Biochemist: The target is a DUF1652 domain-containing protein from Pseudomonas.

Target sequence: MSALQLRKALESAFRPLSCDCTLSADGTLTIKLYEPCSGRVDLLVTAVRGDILASSSALSSLIEELSFEIDACRRSFSQIGRR

Starting minibinder: MPVKVRFRKEGIASVDSLKKRLEKKGIEYIIKEKGENFLIFIGSPDLSFEEIVETFLKIAKPLEEEAEAKRLQ

A model of the two together, with the target as the first chain:
Amino acid sequence: MSALQLRKALESAFRPLSCDCTLSADGTLTIKLYEPCSGRVDLLVTAVRGDILASSSALSSLIEELSFEIDACRRSFSQIGRR
Amino acid sequence: MPVKVRFRKEGIASVDSLKKRLEKKGIEYIIKEKGENFLIFIGSPDLSFEEIVETFLKIAKPLEEEAEAKRLQ
């Protein structure tokens, strides 16, 4: 799986968020999920092992974890707002 | 608003080093642990979201390299 395919999978899973995926020279990925209209960065995932690109089950597990984290973040944002 | 960061525990040898560097750059933080990850909430009244992310990554990269070097010893 390529980095483009990863970006599309993440954007499909987390609409309407956009995704930036960067592969570092050390073989790790940095994934940024952000709101395109405001520029707000909802979640930054660092040091993701590049072997996630080789396994669909590892990708699915990552998406499930990030979905949970994004849902928790959105609930906090809706209830409290910024202090 | 805070930026939520998921950071693998393997990727850092010392949380204290991360805290000190964030403080030096004027970044507010809350660090929690969950499984194999740190959940880090970072923010700044003076920086944009993109600036916060860029600053964090510049801090994290040397620390990740340091952690990997120690595992190879």

Every structure and every change in binding discussed here is a computational prediction, not a measurement.

The first design substitutes M1G in a binder loop, where methionine only grazes target R40. What happens?

Structural biologist: Predicted affinity is essentially unchanged, so the starting design stays. Glycine also grazes R40, suggesting that the methionine side chain adds little.

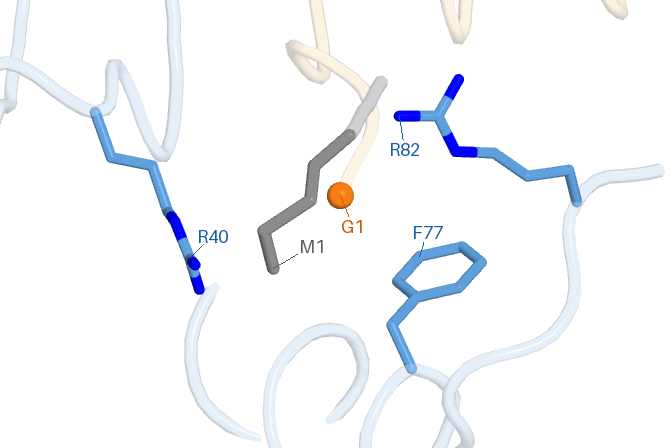
M1G near target R40, F77 and R82, with the old side chain gray, the new one orange and target residues blue. Each close-up shows one of several predicted models, with close polar atoms joined by dashes; the text follows the consensus of the predictions, so the two can differ.

Biochemist: What about V3M with F56V? V3, on the binder's first strand, rests against target V41, while F56, on its second helix, brushes target L44 and T46.

Structural biologist: The pair is predicted to weaken binding and is dropped. No reliable binding arrangement emerges, so contacts cannot explain why.

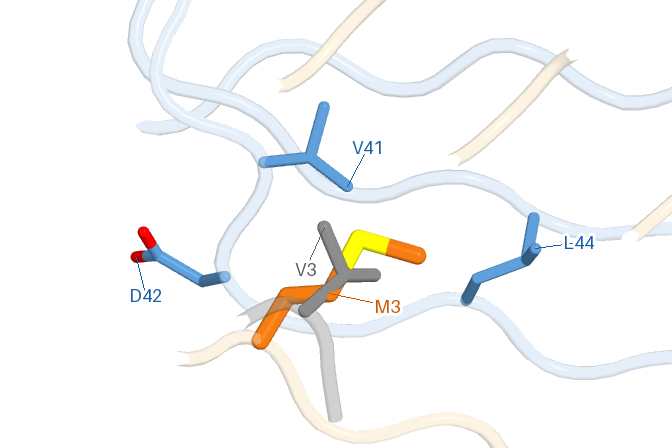
V3M beside target V41, D42 and L44.

Biochemist: And M1P with F7Q? M1 skims target R40, and F7, on the first strand, lies against target T46.

Structural biologist: Predicted affinity increases, making this the best design so far. Proline settles against R40, glutamine hydrogen-bonds to T46, and binder E64 meets target A47. A polar partner may suit T46's hydroxyl, though either substitution could be responsible.

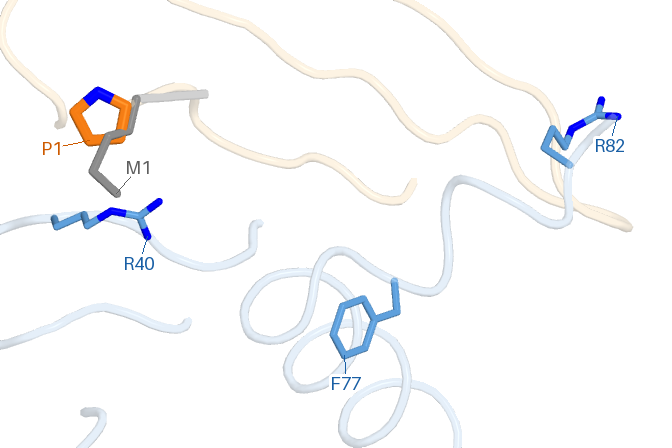
M1P beside target R40, F77 and R82.

Biochemist: With that proline against target R40, what does P1W do?

Structural biologist: Computed binding goes down, so proline stays. Tryptophan still touches R40, while binder E64 gains a hydrogen bond to target A47's backbone but nears the similarly charged target D26. These mixed changes give no clear explanation.

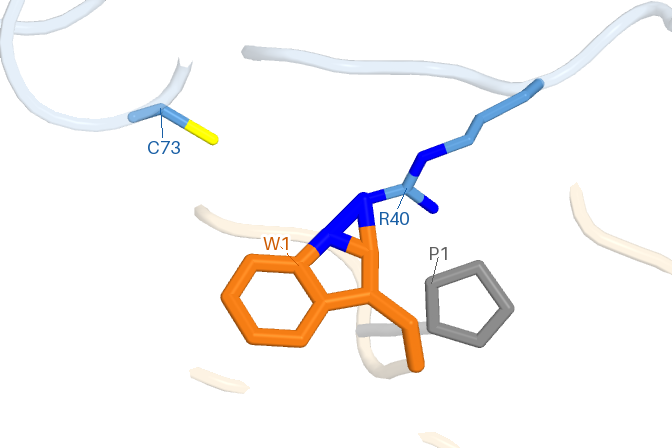
P1W with target R40 and C73.

Biochemist: L57, on the binder's second helix, sits against target T30 and L44. How does L57F fare?

Structural biologist: It is expected to reduce affinity sharply, and leucine stays. The complex cannot be modelled with confidence; possibly the rigid ring is too bulky for the space leucine fills.

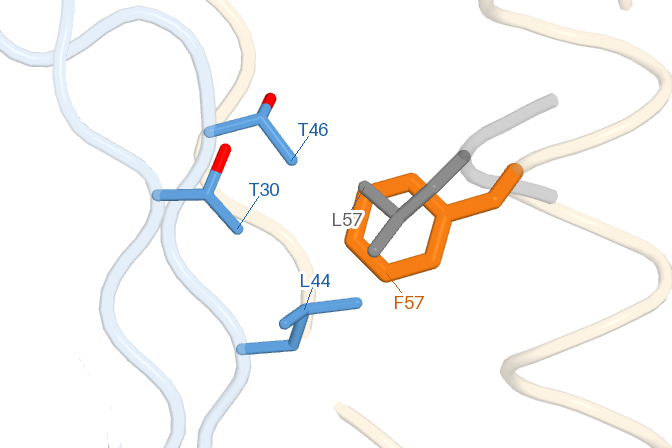
L57F with target T30, L44 and T46.

Biochemist: On that helix, F49 contacts target G39 and R40. What about F49N?

Structural biologist: Computed binding holds about level, and the substitution is not kept. Asparagine touches target R40 and V41 and hydrogen-bonds to V41's backbone, but binder V3 loses its V41 contact. The gains and losses may cancel.

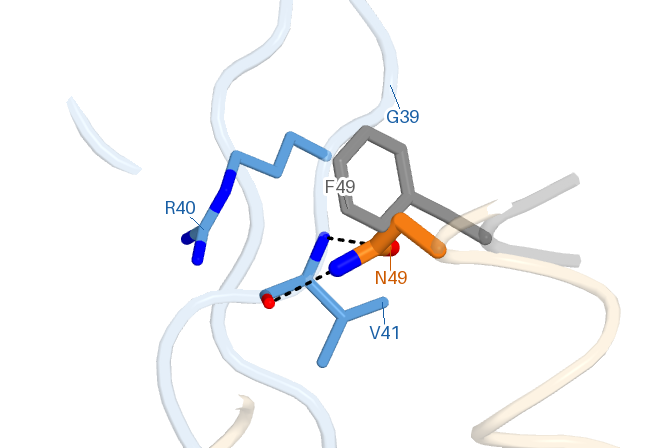
F49N with target G39, R40 and V41.

Biochemist: Next come V3I, K32E and E64A. V3 touches target V41, binder K32 on the second strand has no steady partner, and E64 on the second helix touches target A47.

Structural biologist: Predicted affinity decreases, so none is kept. Isoleucine retains V41 and glutamate finds no partner, while alanine only brushes target D26. Binder K61 also loses its hydrogen bond to target S24, so a looser helix contact may be the cost.

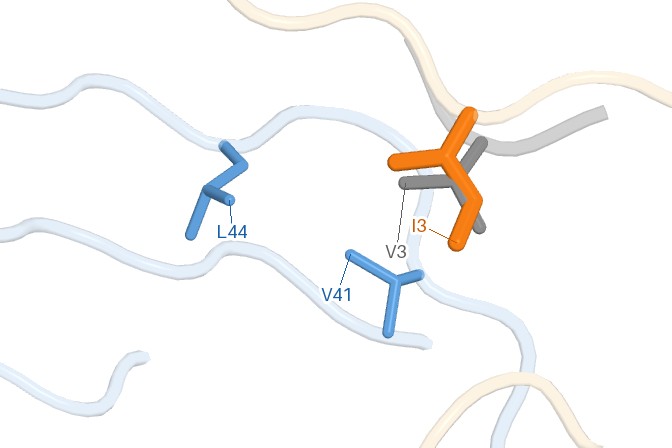
V3I beside target V41 and L44.

Biochemist: Besides bonding to S24, that K61 forms a salt bridge with target D26. What does K61N do?

Structural biologist: It is predicted to weaken binding, so lysine stays. Asparagine scarcely reaches S24, and is probably too short, as well as uncharged, to replace those interactions.

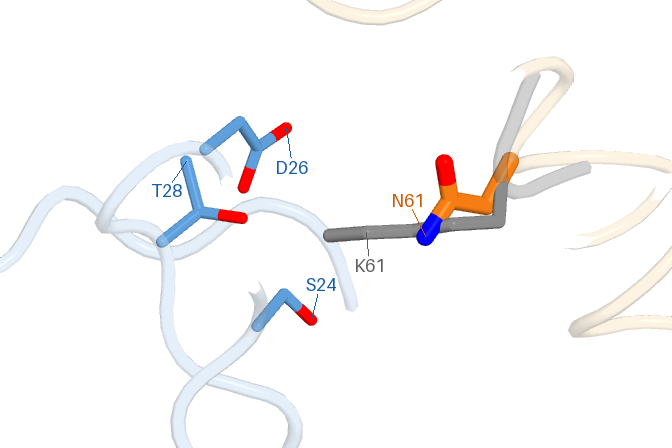
K61N with target S24, D26 and T28.

Biochemist: Binder Q7 hydrogen-bonds to target T46. What happens with Q7T?

Structural biologist: Predicted affinity increases greatly, and this becomes the best design so far. Threonine nestles against T46, hydrogen-bonding to both its side chain and its backbone. A short, strand-favoring side chain probably holds the hydroxyl at just the distance needed.

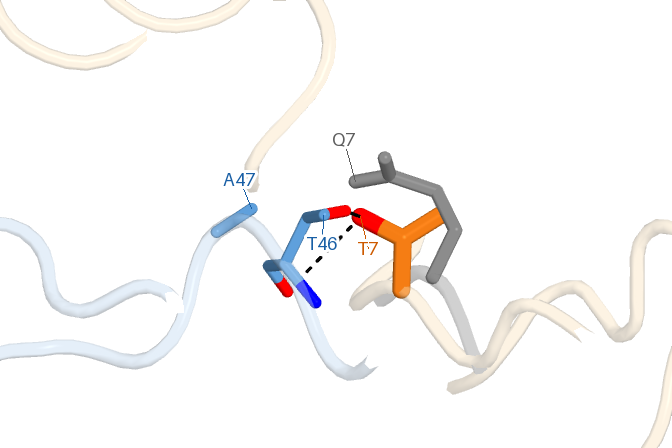
Q7T beside target T46 and A47.

Biochemist: How about K4M with F56V? K4, on the first strand, touches target L43 and pairs backbones with target L44, which F56 now leans on.

Structural biologist: Computed binding goes down steeply, and both are dropped. The binder shifts: methionine reaches target E69, I70 and C73, but valine has no steady contact, binder V53 leaves L44, and binder T7 loses its bond to target T46's backbone. Shrinking F56 may undermine the helix's fit, though no design isolates that.

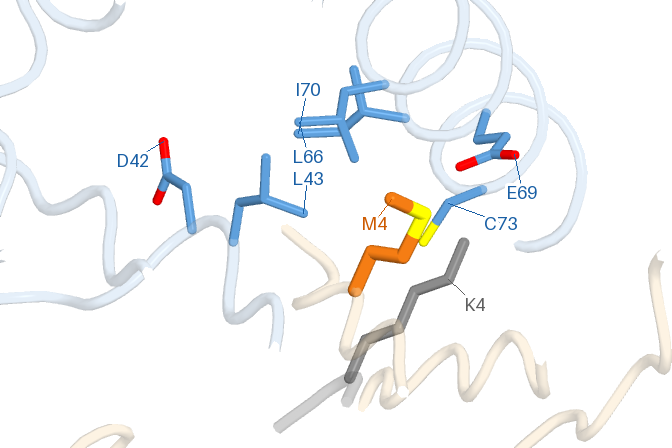
K4M with target L43, E69, I70 and C73.

Biochemist: And K4V at that same site, with G11M in a binder loop that skims target A47?

Structural biologist: The pair is expected to reduce affinity and is discarded. Valine preserves lysine's contacts and methionine meets A47, but binder F56, K61 and E64 lose contacts. Those helix losses may outweigh the gains.

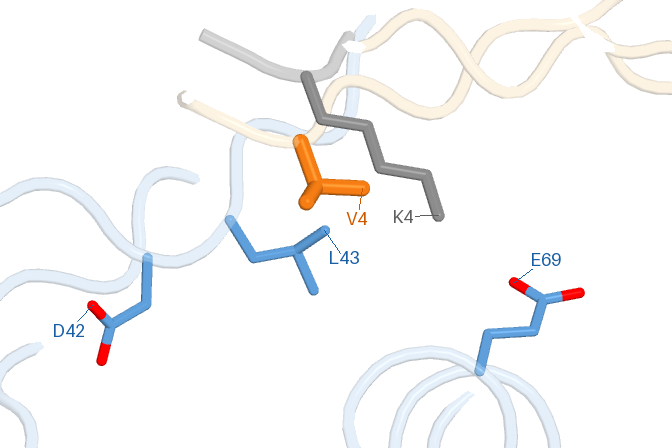
K4V with target D42, L43 and E69.

Biochemist: What of R8Y with E64H? R8, on the first strand, touches target R49 and hydrogen-bonds to the backbone of target A47, a residue E64 also contacts.

Structural biologist: Predicted affinity decreases, and neither stays. Both rings touch A47 and histidine bonds to target T46, but arginine's hydrogen bond disappears, as does binder K61's to target S24, perhaps explaining the decline.

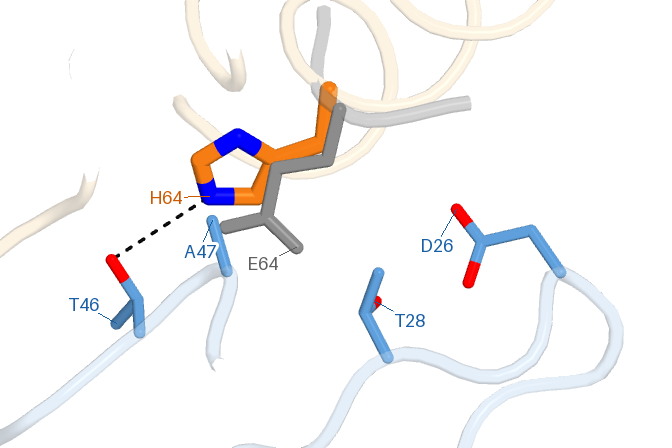
E64H with target D26, T46 and A47.

Biochemist: Suppose G11N, F49N and E64T come together. G11 grazes target A47, E64 rests on it, and F49 touches target G39 and R40.

Structural biologist: That is predicted to weaken binding and is set aside. Binder N11 and N49 bond to the backbones of target A47 and V41, respectively, but T64 hardly reaches A47. Binder R8 and K61 lose hydrogen bonds and T7 sits less snugly, which may cost more than the new bonds repay.

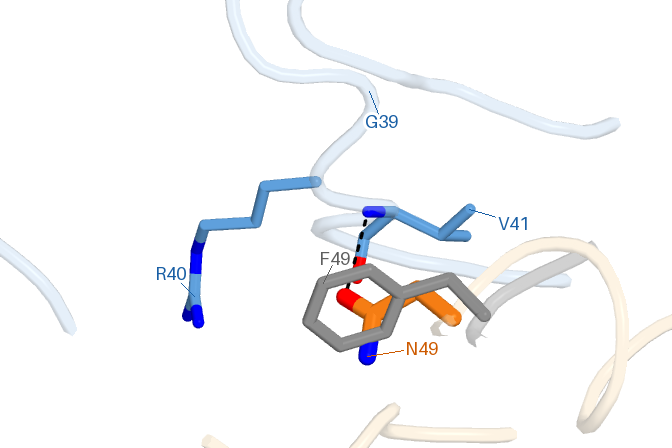
F49N beside target G39, R40 and V41.

Biochemist: What about V53L with L57N? Both helix residues contact target L44, with V53 also on target V41 and L57 on target T30.

Structural biologist: Predicted affinity decreases sharply, so both are rejected, and the binder's placement is uncertain. A polar amide beside L44 or crowding from the larger leucine could spoil this hydrophobic patch.

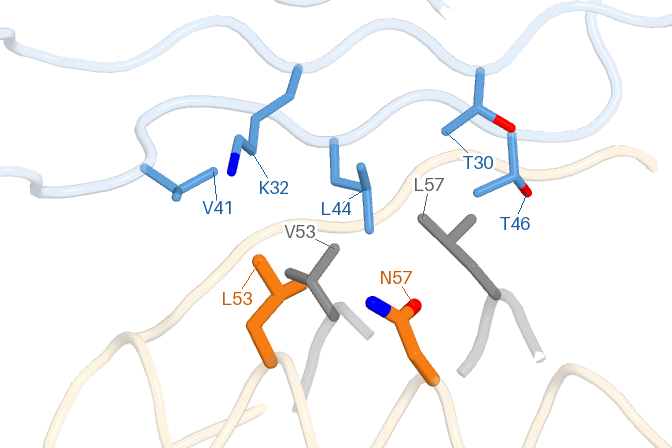
V53L and L57N with target T30, V41 and L44.

Biochemist: Now take K4L, F41Y and F49D. K4 lies along target L43 and L44, binder F41 on the third strand has no steady partner, and F49 touches target G39 and R40.

Structural biologist: Together they are expected to enhance affinity, giving the best design so far. Leucine keeps the backbone pairing and adds target E69 and C73, while tyrosine reaches target C73 and F77. Aspartate forms a salt bridge with R40 and bonds to target V41's backbone. Broader contact and charge pairing plausibly outweigh the hydrogen bonds lost by binder R8 and K61, though the credit cannot be divided.

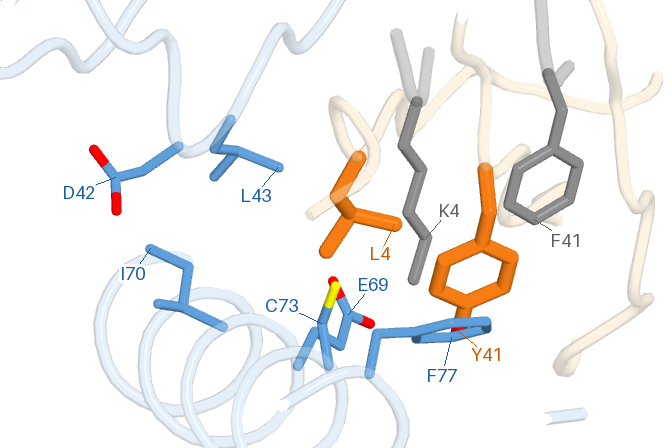
K4L and F41Y with target L43, E69, C73 and F77.

Biochemist: And G11S with Y41E? G11 now has no steady partner, and Y41 lies against target C73 and F77.

Structural biologist: Computed binding goes up, and both join the best design so far. Serine just brushes target A47, while glutamate keeps C73 and hydrogen-bonds to target S78. Binder R8 regains its bond to A47, and binder E28 bonds to target G81's backbone. These polar links may account for the gain.

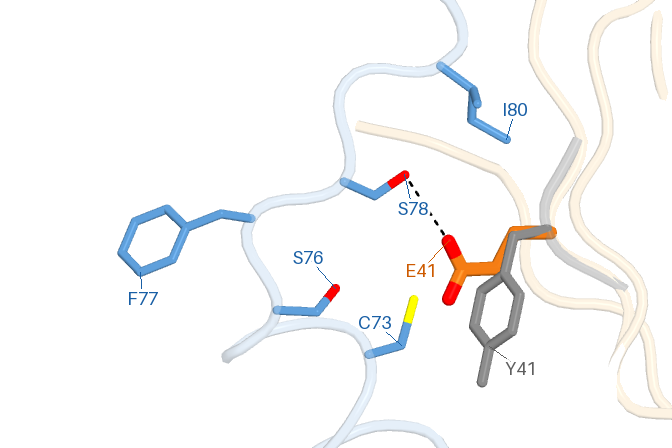
Y41E with target C73, F77 and S78.

Biochemist: E50, on the binder's second helix, forms a salt bridge with target K32. What does E50K do?

Structural biologist: Predicted affinity hardly moves, and glutamate stays. Lysine makes no lasting contact, which suggests that the bridge contributes little.

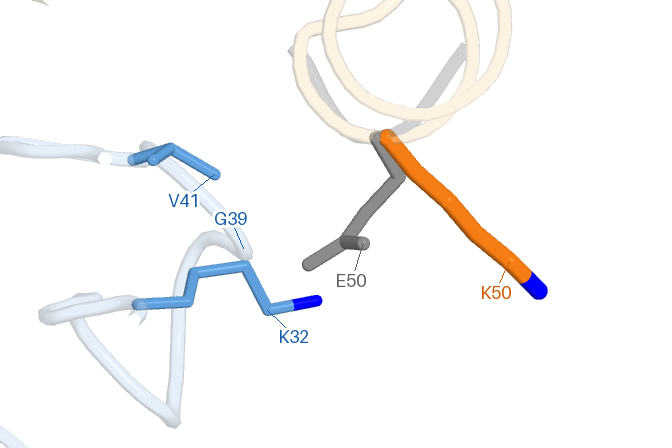
E50K with target K32, G39 and V41.

Biochemist: What about T7V, G43T and E50L? T7 hydrogen-bonds to target T46, G43 on the third strand skims target I80 and G81, and E50 pairs with target K32.

Structural biologist: The combination is predicted to weaken binding and is dropped. Valine and leucine make only glancing contacts, and the new threonine makes no steady one. Valine resembles T7 in shape but lacks its hydroxyl, so the lost T46 bonds are a likely, though not isolated, cause.

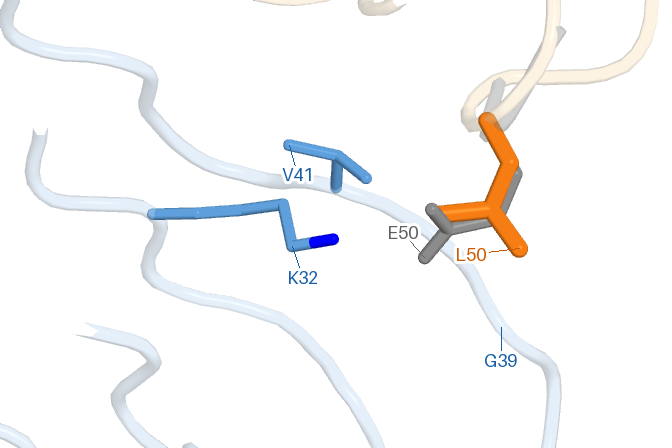
E50L beside target K32, G39 and V41.

Biochemist: Which design comes out best overall?

Structural biologist: The one carrying M1P, K4L, F7T, G11S, F41E and F49D. Its predicted affinity is far above the start's, and its interface is modelled with confidence.

Its sequence is: PPVLVRTRKESIASVDSLKKRLEKKGIEYIIKEKGENFLIEIGSPDLSDEEIVETFLKIAKPLEEEAEAKRLQ

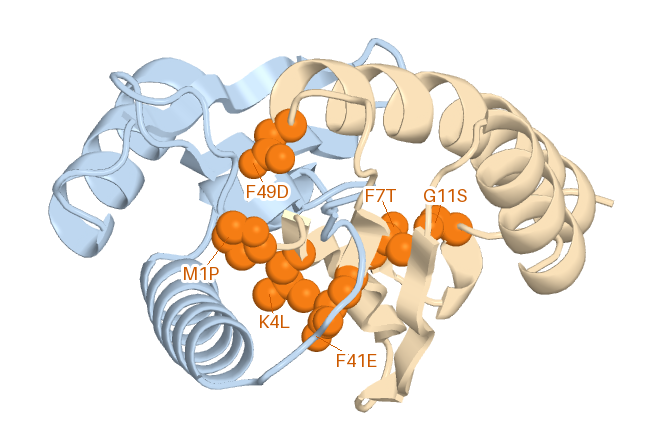
The whole final complex, with the target pale blue, the binder pale orange and side chains that differ from the start as orange spheres.

Biochemist: So what does this target want from a binder?

Structural biologist: The predictions favor a first strand whose backbone pairs with target L44 and T46. Threonine at binder position 7 is the clearest preference, flanked by R6, which bridges to target E65 and E69, and R8, which bonds to target A47. On the second helix, they favor hydrophobic V53, F56 and L57 around target L44, and lysine over asparagine at 61. Binder P1 and D49 beside target R40, L4 against target L43, and E41 near target S78 also fit, although each arrives alongside other substitutions.

They disfavor tryptophan at binder position 1 and phenylalanine at 57, along with combinations that shrink F56, make position 57 polar or remove T7's hydroxyl. Extra contacts are no assurance of better predicted binding when the strand or helix loses its hold.